Designing a minibinder for an ABM domain

A methionine sits on a helix of the ABM domain-containing protein from Streptomycetaceae, offering a flexible, oily side chain to an approaching binder. Around it lie small nonpolar residues, a few charged ones and two stretches of loop.

The target sequence: MAIIITFELAGVGQAQYDEAVDRLTGGAGLNRPSDWPVRGLVLHAAGPTPDGGWHVTDVWESREAFEHFAAVLMPILQEVGIPTTPPLVCEAYNVVH

The starting minibinder, 63 residues long: MKKWTEMSYEERRELYLNDPAGYREIIMEQLASYDRDSPEYDRFLDLAADVLRRFLREIFGWR

Modelled complex:
Amino acid sequence: MAIIITFELAGVGQAQYDEAVDRLTGGAGLNRPSDWPVRGLVLHAAGPTPDGGWHVTDVWESREAFEHFAAVLMPILQEVGIPTTPPLVCEAYNVVH
Amino acid sequence: MKKWTEMSYEERRELYLNDPAGYREIIMEQLASYDRDSPEYDRFLDLAADVLRRFLREIFGWR
């Protein structure tokens, strides 16, 4: 079952997001789903929020695929000082992109 | 250093808390030793995910 993952990251900006991306990819960047270190990403969108934080919305093919990614992601969040807050997780009832 | 799969839970936890870059590196090094299409690759990620879920509950208060 595909899922929607939403991170609302208070106090996080573009510099911290970019640093996390650099550590995740070794500097190659994230431009397509195959750039992620694990399989199963469908969609990724990230950007600043009006209140000065950062938002990430992902669609993953399964909870298991996201959890594989989280095993790599969470130590990076600790390295860069991004808060380890739980994401909102929803069933992806309909996905159009 | 030991492979990540040879570490105890307490060794993994100490490494995660004290040296998260080292934790990431040892996971990524061991993951790279498996073919991406192999069952060993998937089993390794399943184990790493289970251990992370326990960290998130115990260290960060996740459910």
């Amino acid at each position: 079952m595909a899922i929607i993952i939403t991170f609302e990251l208070a106090g996080v900006g573009q510099a911290q997001y970019d640093e996390a991306v650099d550590r995740l990819t070794g500097g190659a960047g994230l431009n397509r789903p195959s750039d992620w270190p694990v399989r199963g990403l469908v969609l990724h969108a990230a950007g600043p929020t009006p209140d000065g934080g950062w938002h990430v919305t992902d669609v993953w093919e399964s909870r298991e695929a996201f959890e594989h990614f989280a095993a790599v992601l969470m130590p990076i969040l600790q390295e860069v000082g991004i808060p380890t807050t739980p994401p909102l997780v929803c069933e992806a009832y309909n996905v159009v992109h | 250093m030991k492979k990540w799969t040879e570490m105890s839970y307490e060794e993994r936890r100490e490494l995660y808390l004290n040296d998260p870059a080292g934790y990431r590196e040892i996971i990524m090094e061991q993951l790279a030793s498996y073919d991406r299409d192999s069952p060993e690759y998937d089993r390794f990620l399943d184990l790493a995910a289970d251990v992370l879920r326990r960290f998130l509950r115990e260290i960060f208060g996740w459910r």

Every structure and every effect on binding here came from computation, not experiment. Mutations always refer to the binder.

The first step changed Arg36 to Thr, Leu56 to Glu and Ile59 to Leu. Arg36, in a loop, hydrogen-bonded to target Pro37 and Arg39, Leu56 rested on target Met74, and Ile59 had no steady partner. Applied to this binder, the trio was predicted to be detrimental to binding. Thr36 kept only the backbone bond to Arg39, Glu56 left Met74, and Leu59 stayed idle. The cost could not be pinned on one mutation.

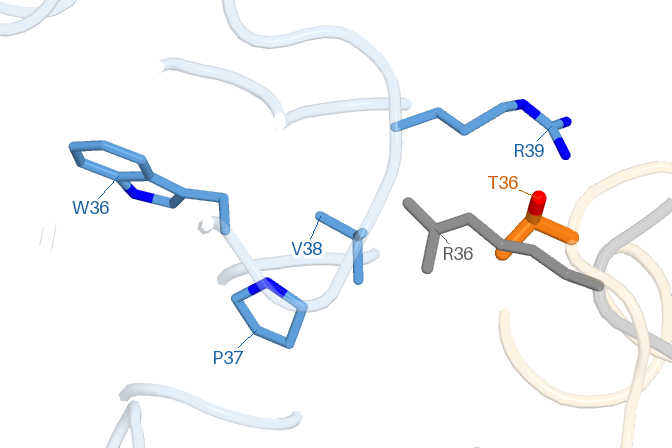
Arg36 to Thr beside target Pro37 and Arg39, with the old side chain gray, the new one orange and target residues blue. The close-ups each come from a single predicted structure, whose polar contacts are dashed; only those that persist from model to model count as bonds in the text.

Next, Leu45 to Trp joined Leu56 to Glu. Both leucines lay on the third helix, Leu45 against target Val38 and His68, Leu56 against Met74. The computed verdict was greatly reduced binding. No reliable bound arrangement emerged, perhaps because tryptophan was too bulky for the leucine's place.

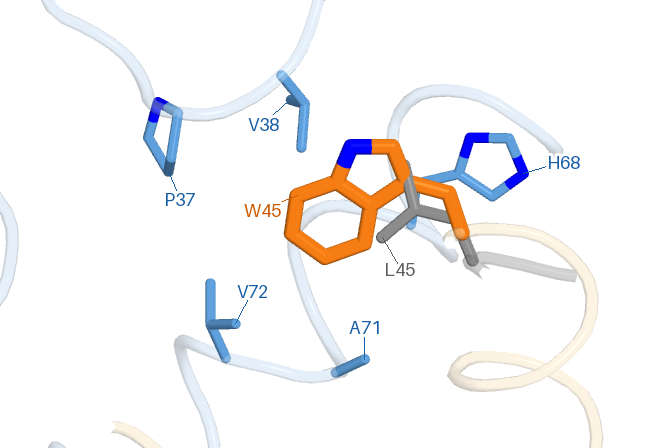
Leu45 to Trp near target Val38 and His68.

Arg53 to Tyr and Leu56 to Ile replaced a salt bridge partner of target Glu67 and a neighbor of Met74. With these, predicted binding came out far weaker than for the running best. Tyr53 lay against Glu67 and Ile56 still reached Met74, so the lost charge pairing may have contributed, though it need not explain so large a drop.

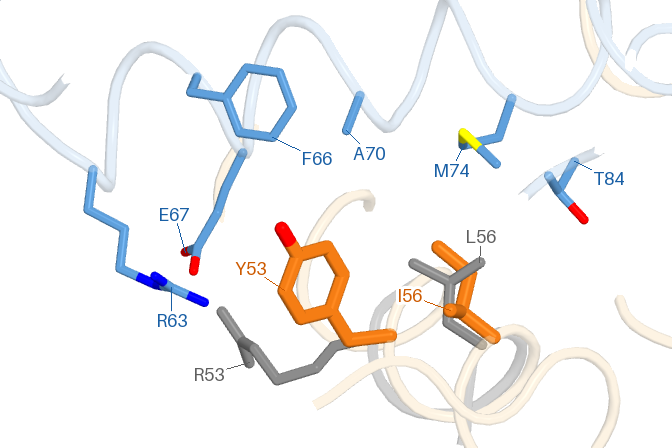
Arg53 to Tyr and Leu56 to Ile near target Glu67 and Met74.

Tyr16 to Phe came with Leu56 to Asp. Tyr16, on the first helix, covered target Met74, Pro75 and Gln78 and hydrogen-bonded to the last, while Leu56 shared Met74. The pair was predicted to be neutral for binding. Phe16 kept the packing without the hydrogen bond, suggesting that the ring mattered more than the hydroxyl. Asp56 only grazed Met74, which binder Phe60 now touched.

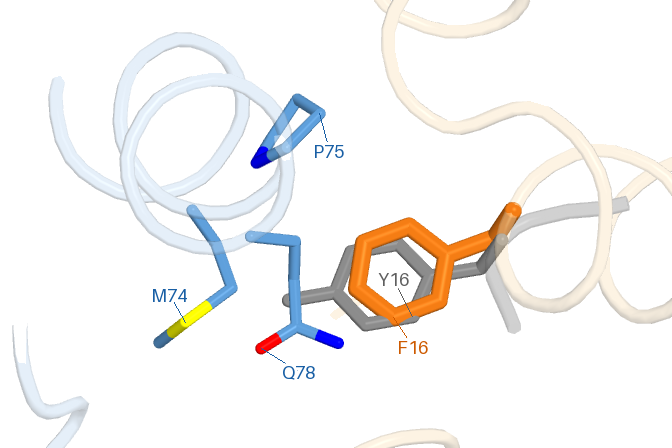
Tyr16 to Phe against target Met74, Pro75 and Gln78.

Arg24 to Lys and Arg53 to Asn altered the residues forming salt bridges with target Glu79 and Glu67, respectively. The modelled verdict was essentially unchanged binding. Both bridges vanished, but Lys24 hydrogen-bonded to the backbone of target Arg23, whose positive charge had sat close to Arg24. Relief of that repulsion may have offset the losses.

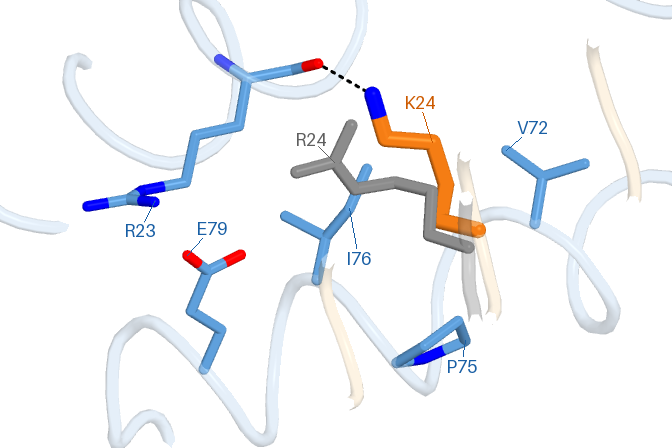
Arg24 to Lys near target Arg23, Ile76 and Glu79.

The next step combined Met28 to Arg, Arg36 to Thr and Leu56 to Trp, at positions touching target Val72, the Pro37 loop and Met74, respectively. Computed binding came out much weaker than for the running best. Trp56 reached target Ala70 as well as Met74, but Thr36 lost the Pro37 bond and Arg28 found no lasting contact. A charge probably made a poor neighbor for the nonpolar valine.

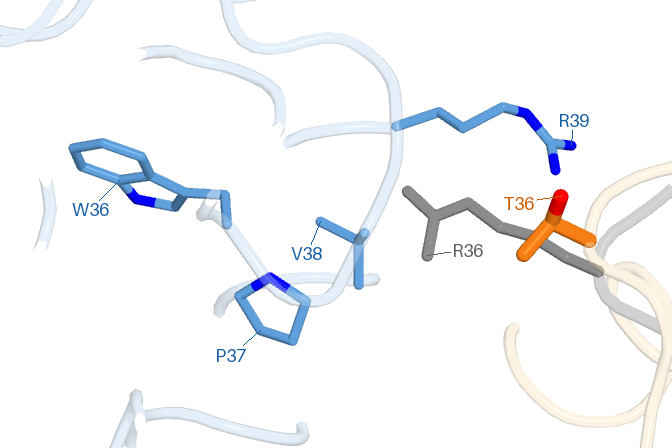
Arg36 to Thr near target Pro37, Val38 and Arg39.

Tyr16 to Ile, Pro20 to Val and Arg53 to Asn followed. Tyr16 and Pro20 both sat on target Pro75 and Gln78, while Arg53 paired with Glu67. The set was predicted to be highly detrimental to binding. Ile16 merely brushed Met74, Val20 lacked the proline's contact with target Glu79, and Asn53 bonded to the Glu67 backbone. Losing the broad aromatic ring was a plausible cause.

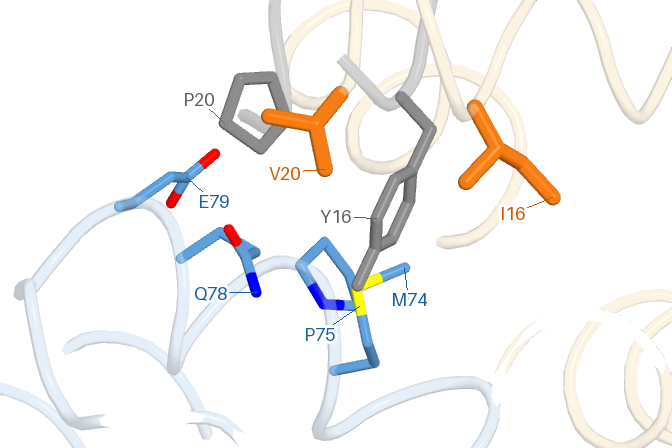
Pro20 to Val and Tyr16 to Ile near target Pro75, Gln78 and Glu79.

Then came Arg36 to Thr, Ala48 to Phe and Leu52 to Tyr. Arg36 held the target's Pro37 loop, Ala48 skimmed Ala71, and Leu52 covered Ala70, Ala71 and Met74. The predicted verdict was sharply reduced binding. The binder could not be placed with confidence, possibly because two new rings crowded the target helix.

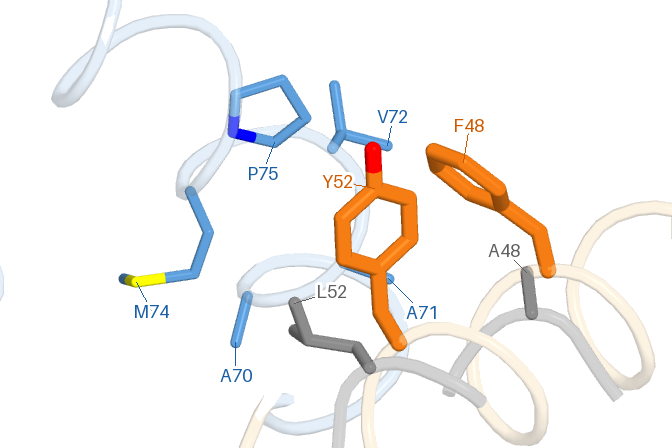
Leu52 to Tyr and Ala48 to Phe near target Ala70, Ala71 and Met74.

Tyr16 to Arg and Leu45 to Phe changed the ring over target Pro75 and the leucine against Val38 and His68. With both, modelled binding came out far weaker than for the running best. No dependable complex was available to inspect, but a charge on a largely nonpolar patch and extra bulk at position 45 were both suspects.

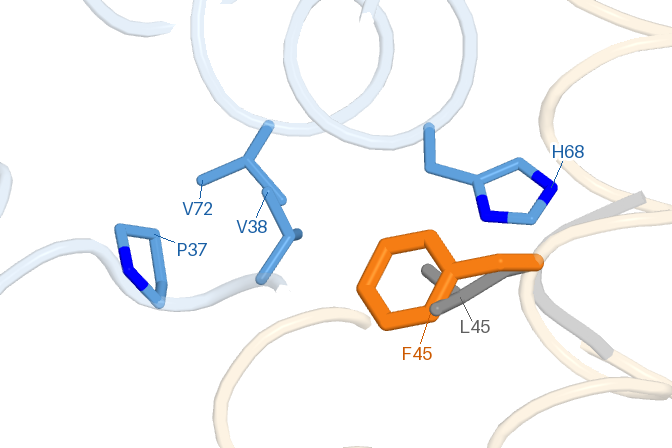
Leu45 to Phe near target Val38, His68 and Val72.

Tyr16 to Phe was next paired with Met28 to Phe. Tyr16 lay over target Met74, Pro75 and Gln78, and Met28, on the second helix, touched only Val72. These mutations were predicted to be highly beneficial for binding, and both were carried forward in a new running best. Phe16 preserved the packing, while Phe28 spanned target Val72 and Pro37. That nonpolar bridge from helix to loop seemed the likelier source of the gain, although Phe28 was never tested alone.

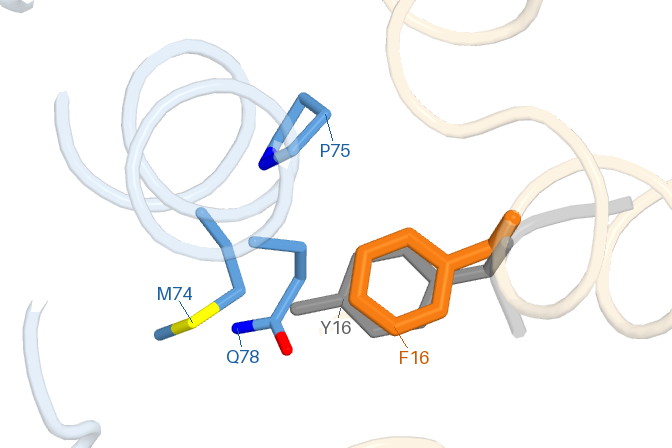
Tyr16 to Phe beside target Met74, Pro75 and Gln78.

On that design, Asp42 to Glu and Leu45 to Ala altered a salt bridge partner of target Arg39 and the leucine on Val38 and His68. The computed verdict was reduced binding. Glu42 kept the bridge, but Ala45 no longer reached Val38, suggesting that alanine was too small to fill the space.

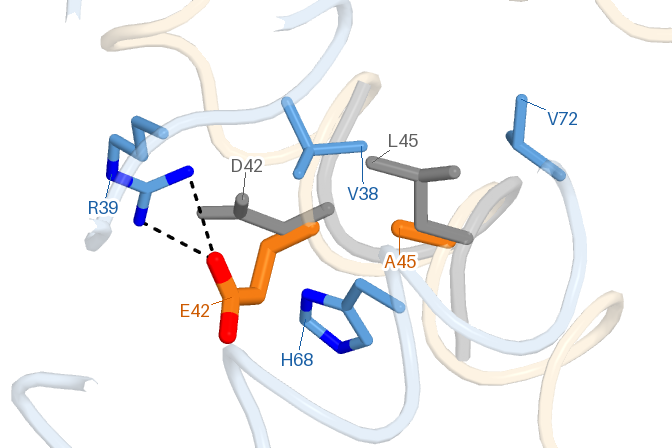
Leu45 to Ala and Asp42 to Glu near target Val38, Arg39 and His68.

Arg36 to Lys, Asp46 to Ser and Leu56 to Ile came together. Arg36 contacted target Pro37, Val38 and Arg39, Asp46 hydrogen-bonded to His68, and Leu56 by now only grazed Met74. Predicted binding came out weaker than for the running best. Ser46 kept its bond, Lys36 traded Pro37 and Val38 for the backbone of target Trp36, and Ile56 drifted out of contact. Small losses may have added up.

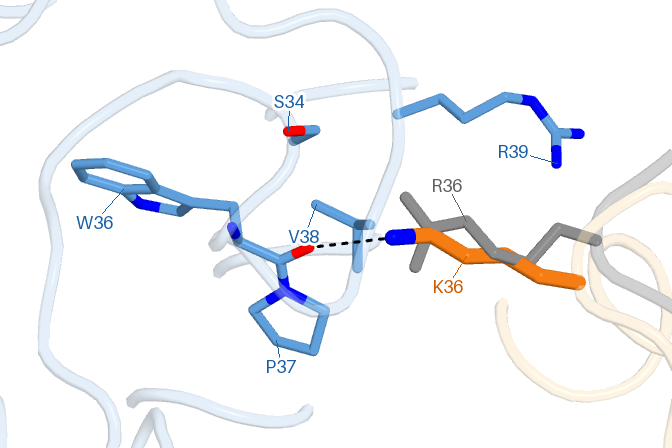
Binder Arg36 to Lys near target Trp36, Pro37 and Arg39.

The following step made Leu45 to Ser, Phe60 to Asn and Trp62 to Met. Leu45 met target Val38 and His68, Phe60 met Gln78 and Thr84, and Trp62 lay along the loop from Thr84 to Pro87. The combination was predicted to be severely detrimental to binding. It yielded no trustworthy bound structure, probably because so much nonpolar surface disappeared at once.

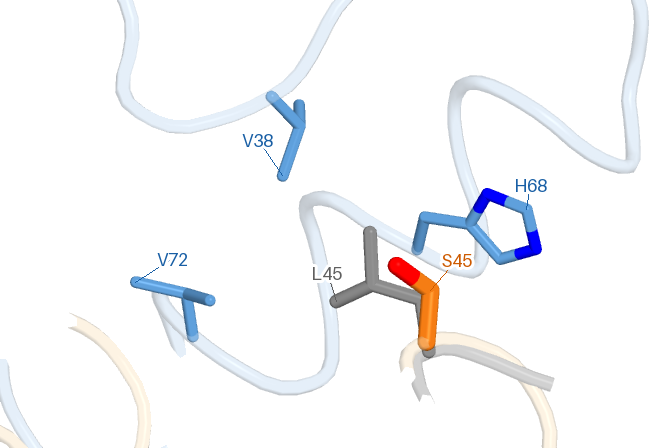
Leu45 to Ser near target Val38, His68 and Val72.

Phe16 to Tyr was tried with Ile26 to Ala and Ala48 to Val. Phe16 covered target Met74, Pro75 and Gln78, Ile26 had no steady target contact, and Ala48 skimmed Ala71. The modelled verdict was reduced binding. Val48 settled against Ala71, but Tyr16 lost Met74. Trimming Ile26 might also have loosened the binder's own fold.

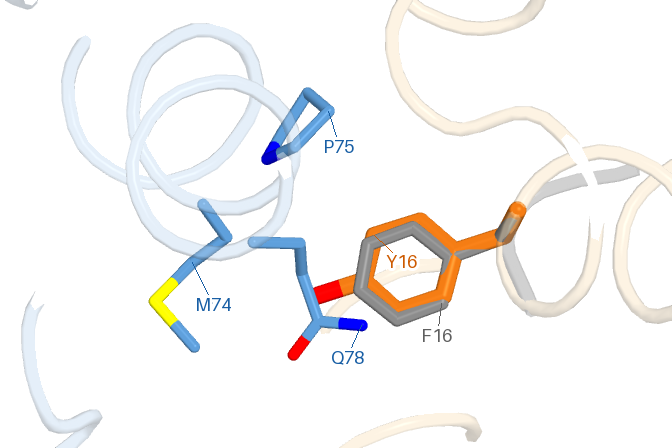
Phe16 to Tyr near target Met74, Pro75 and Gln78.

Ala21 to Gln, Tyr23 to Glu and Arg36 to Tyr changed residues touching target Glu79, Pro75 and the Pro37 loop, respectively. Computed binding came out weaker than for the running best. Gln21 and Glu23 kept those partners, while Tyr36 held only Arg39. Glutamate probably suited the proline's nonpolar face less well than a ring had.

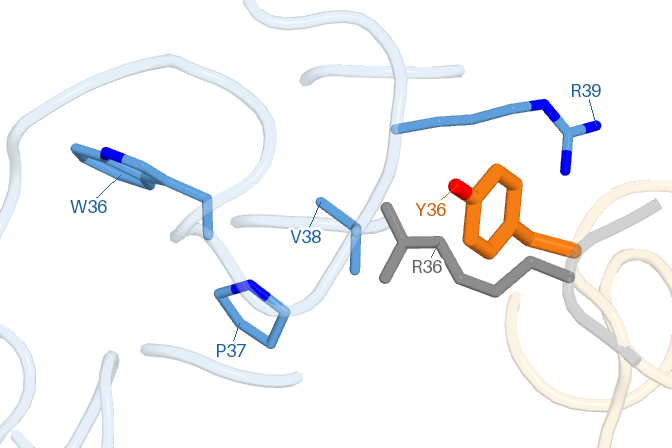
Arg36 to Tyr near target Pro37, Val38 and Arg39.

Leu31 to Asp accompanied Arg36 to Lys. Leu31 lay at the fringe of target Pro37, whose backbone Arg36 hydrogen-bonded. The pair was predicted to be very detrimental to binding, and the binder's placement became uncertain. So slight a contact hardly explained this, though aspartate may have destabilized the second helix.

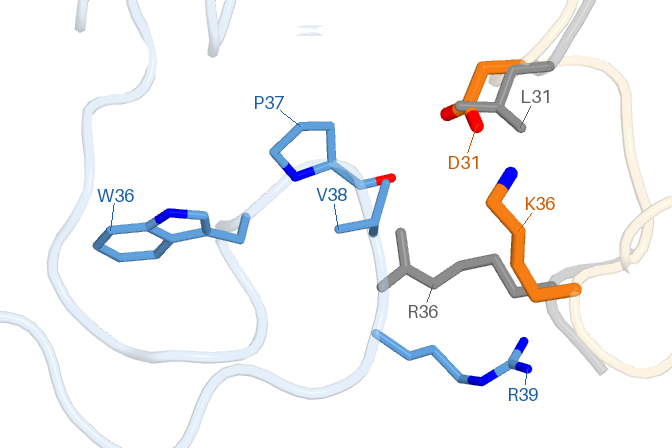
Arg36 to Lys and Leu31 to Asp near target Pro37 and Arg39, with the variant laid onto the earlier design's pose.

Arg36 to Thr was then combined with Leu52 to Gln and Leu56 to Asn. Arg36 held target Pro37 through Arg39, Leu52 covered Ala70, Ala71 and Met74, and Leu56 brushed Met74. The predicted verdict was improved binding, and all three mutations were kept. Thr36 retained only the backbone bond to Arg39, Gln52 stayed on Ala71 and Met74, and Asn56 remained marginal. These contacts did not explain the gain. It may have come from subtle resettling, as binder Ala49, Arg53 and Phe60 gained packing against target His68, Glu67 and Met74, respectively.

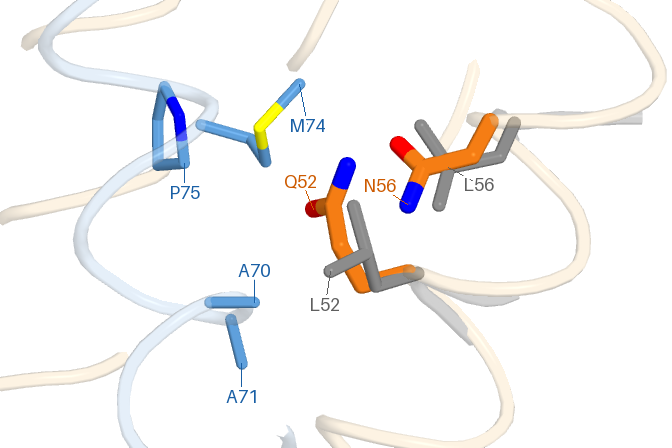
Leu52 to Gln and Leu56 to Asn near target Ala70, Ala71 and Met74.

That design was the best overall, carrying Phe16, Phe28, Thr36, Gln52 and Asn56. Its interface was modelled with confidence, and its predicted binding was far better than at the start.

The final sequence: MKKWTEMSYEERRELFLNDPAGYREIIFEQLASYDTDSPEYDRFLDLAADVQRRFNREIFGWR

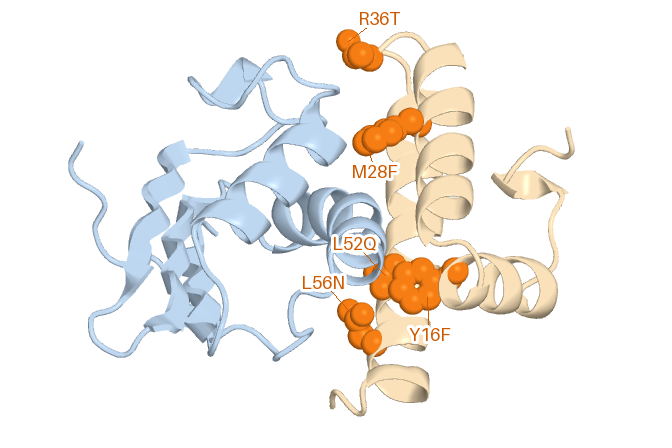
The whole final complex, with the target pale blue, the binder pale orange and side chains that differ from the start as orange spheres.

Because mutations always came in groups, the lessons for single positions remained inferences. The predictions favored aromatic rings on the target's nonpolar patches: binder Phe16 over Met74 and Pro75, Tyr23 on Pro75, Phe28 between Pro37 and Val72, and Phe60 and Trp62 from Met74 to the Thr84 loop. They also favored a medium-sized leucine at position 45, against target Val38 and His68. Binder Arg24, Asp42 and Arg53 supplied salt bridges to target Glu79, Arg39 and Glu67, though the two arginines could be replaced together at little predicted cost. Positions 36, 52 and 56 accepted uncharged polar side chains. The predictions argued against designs that enlarged or shrank Leu45, put rings at both 48 and 52, stripped the rings from 60 and 62, or placed a charge at 16, 23, 28 or 31.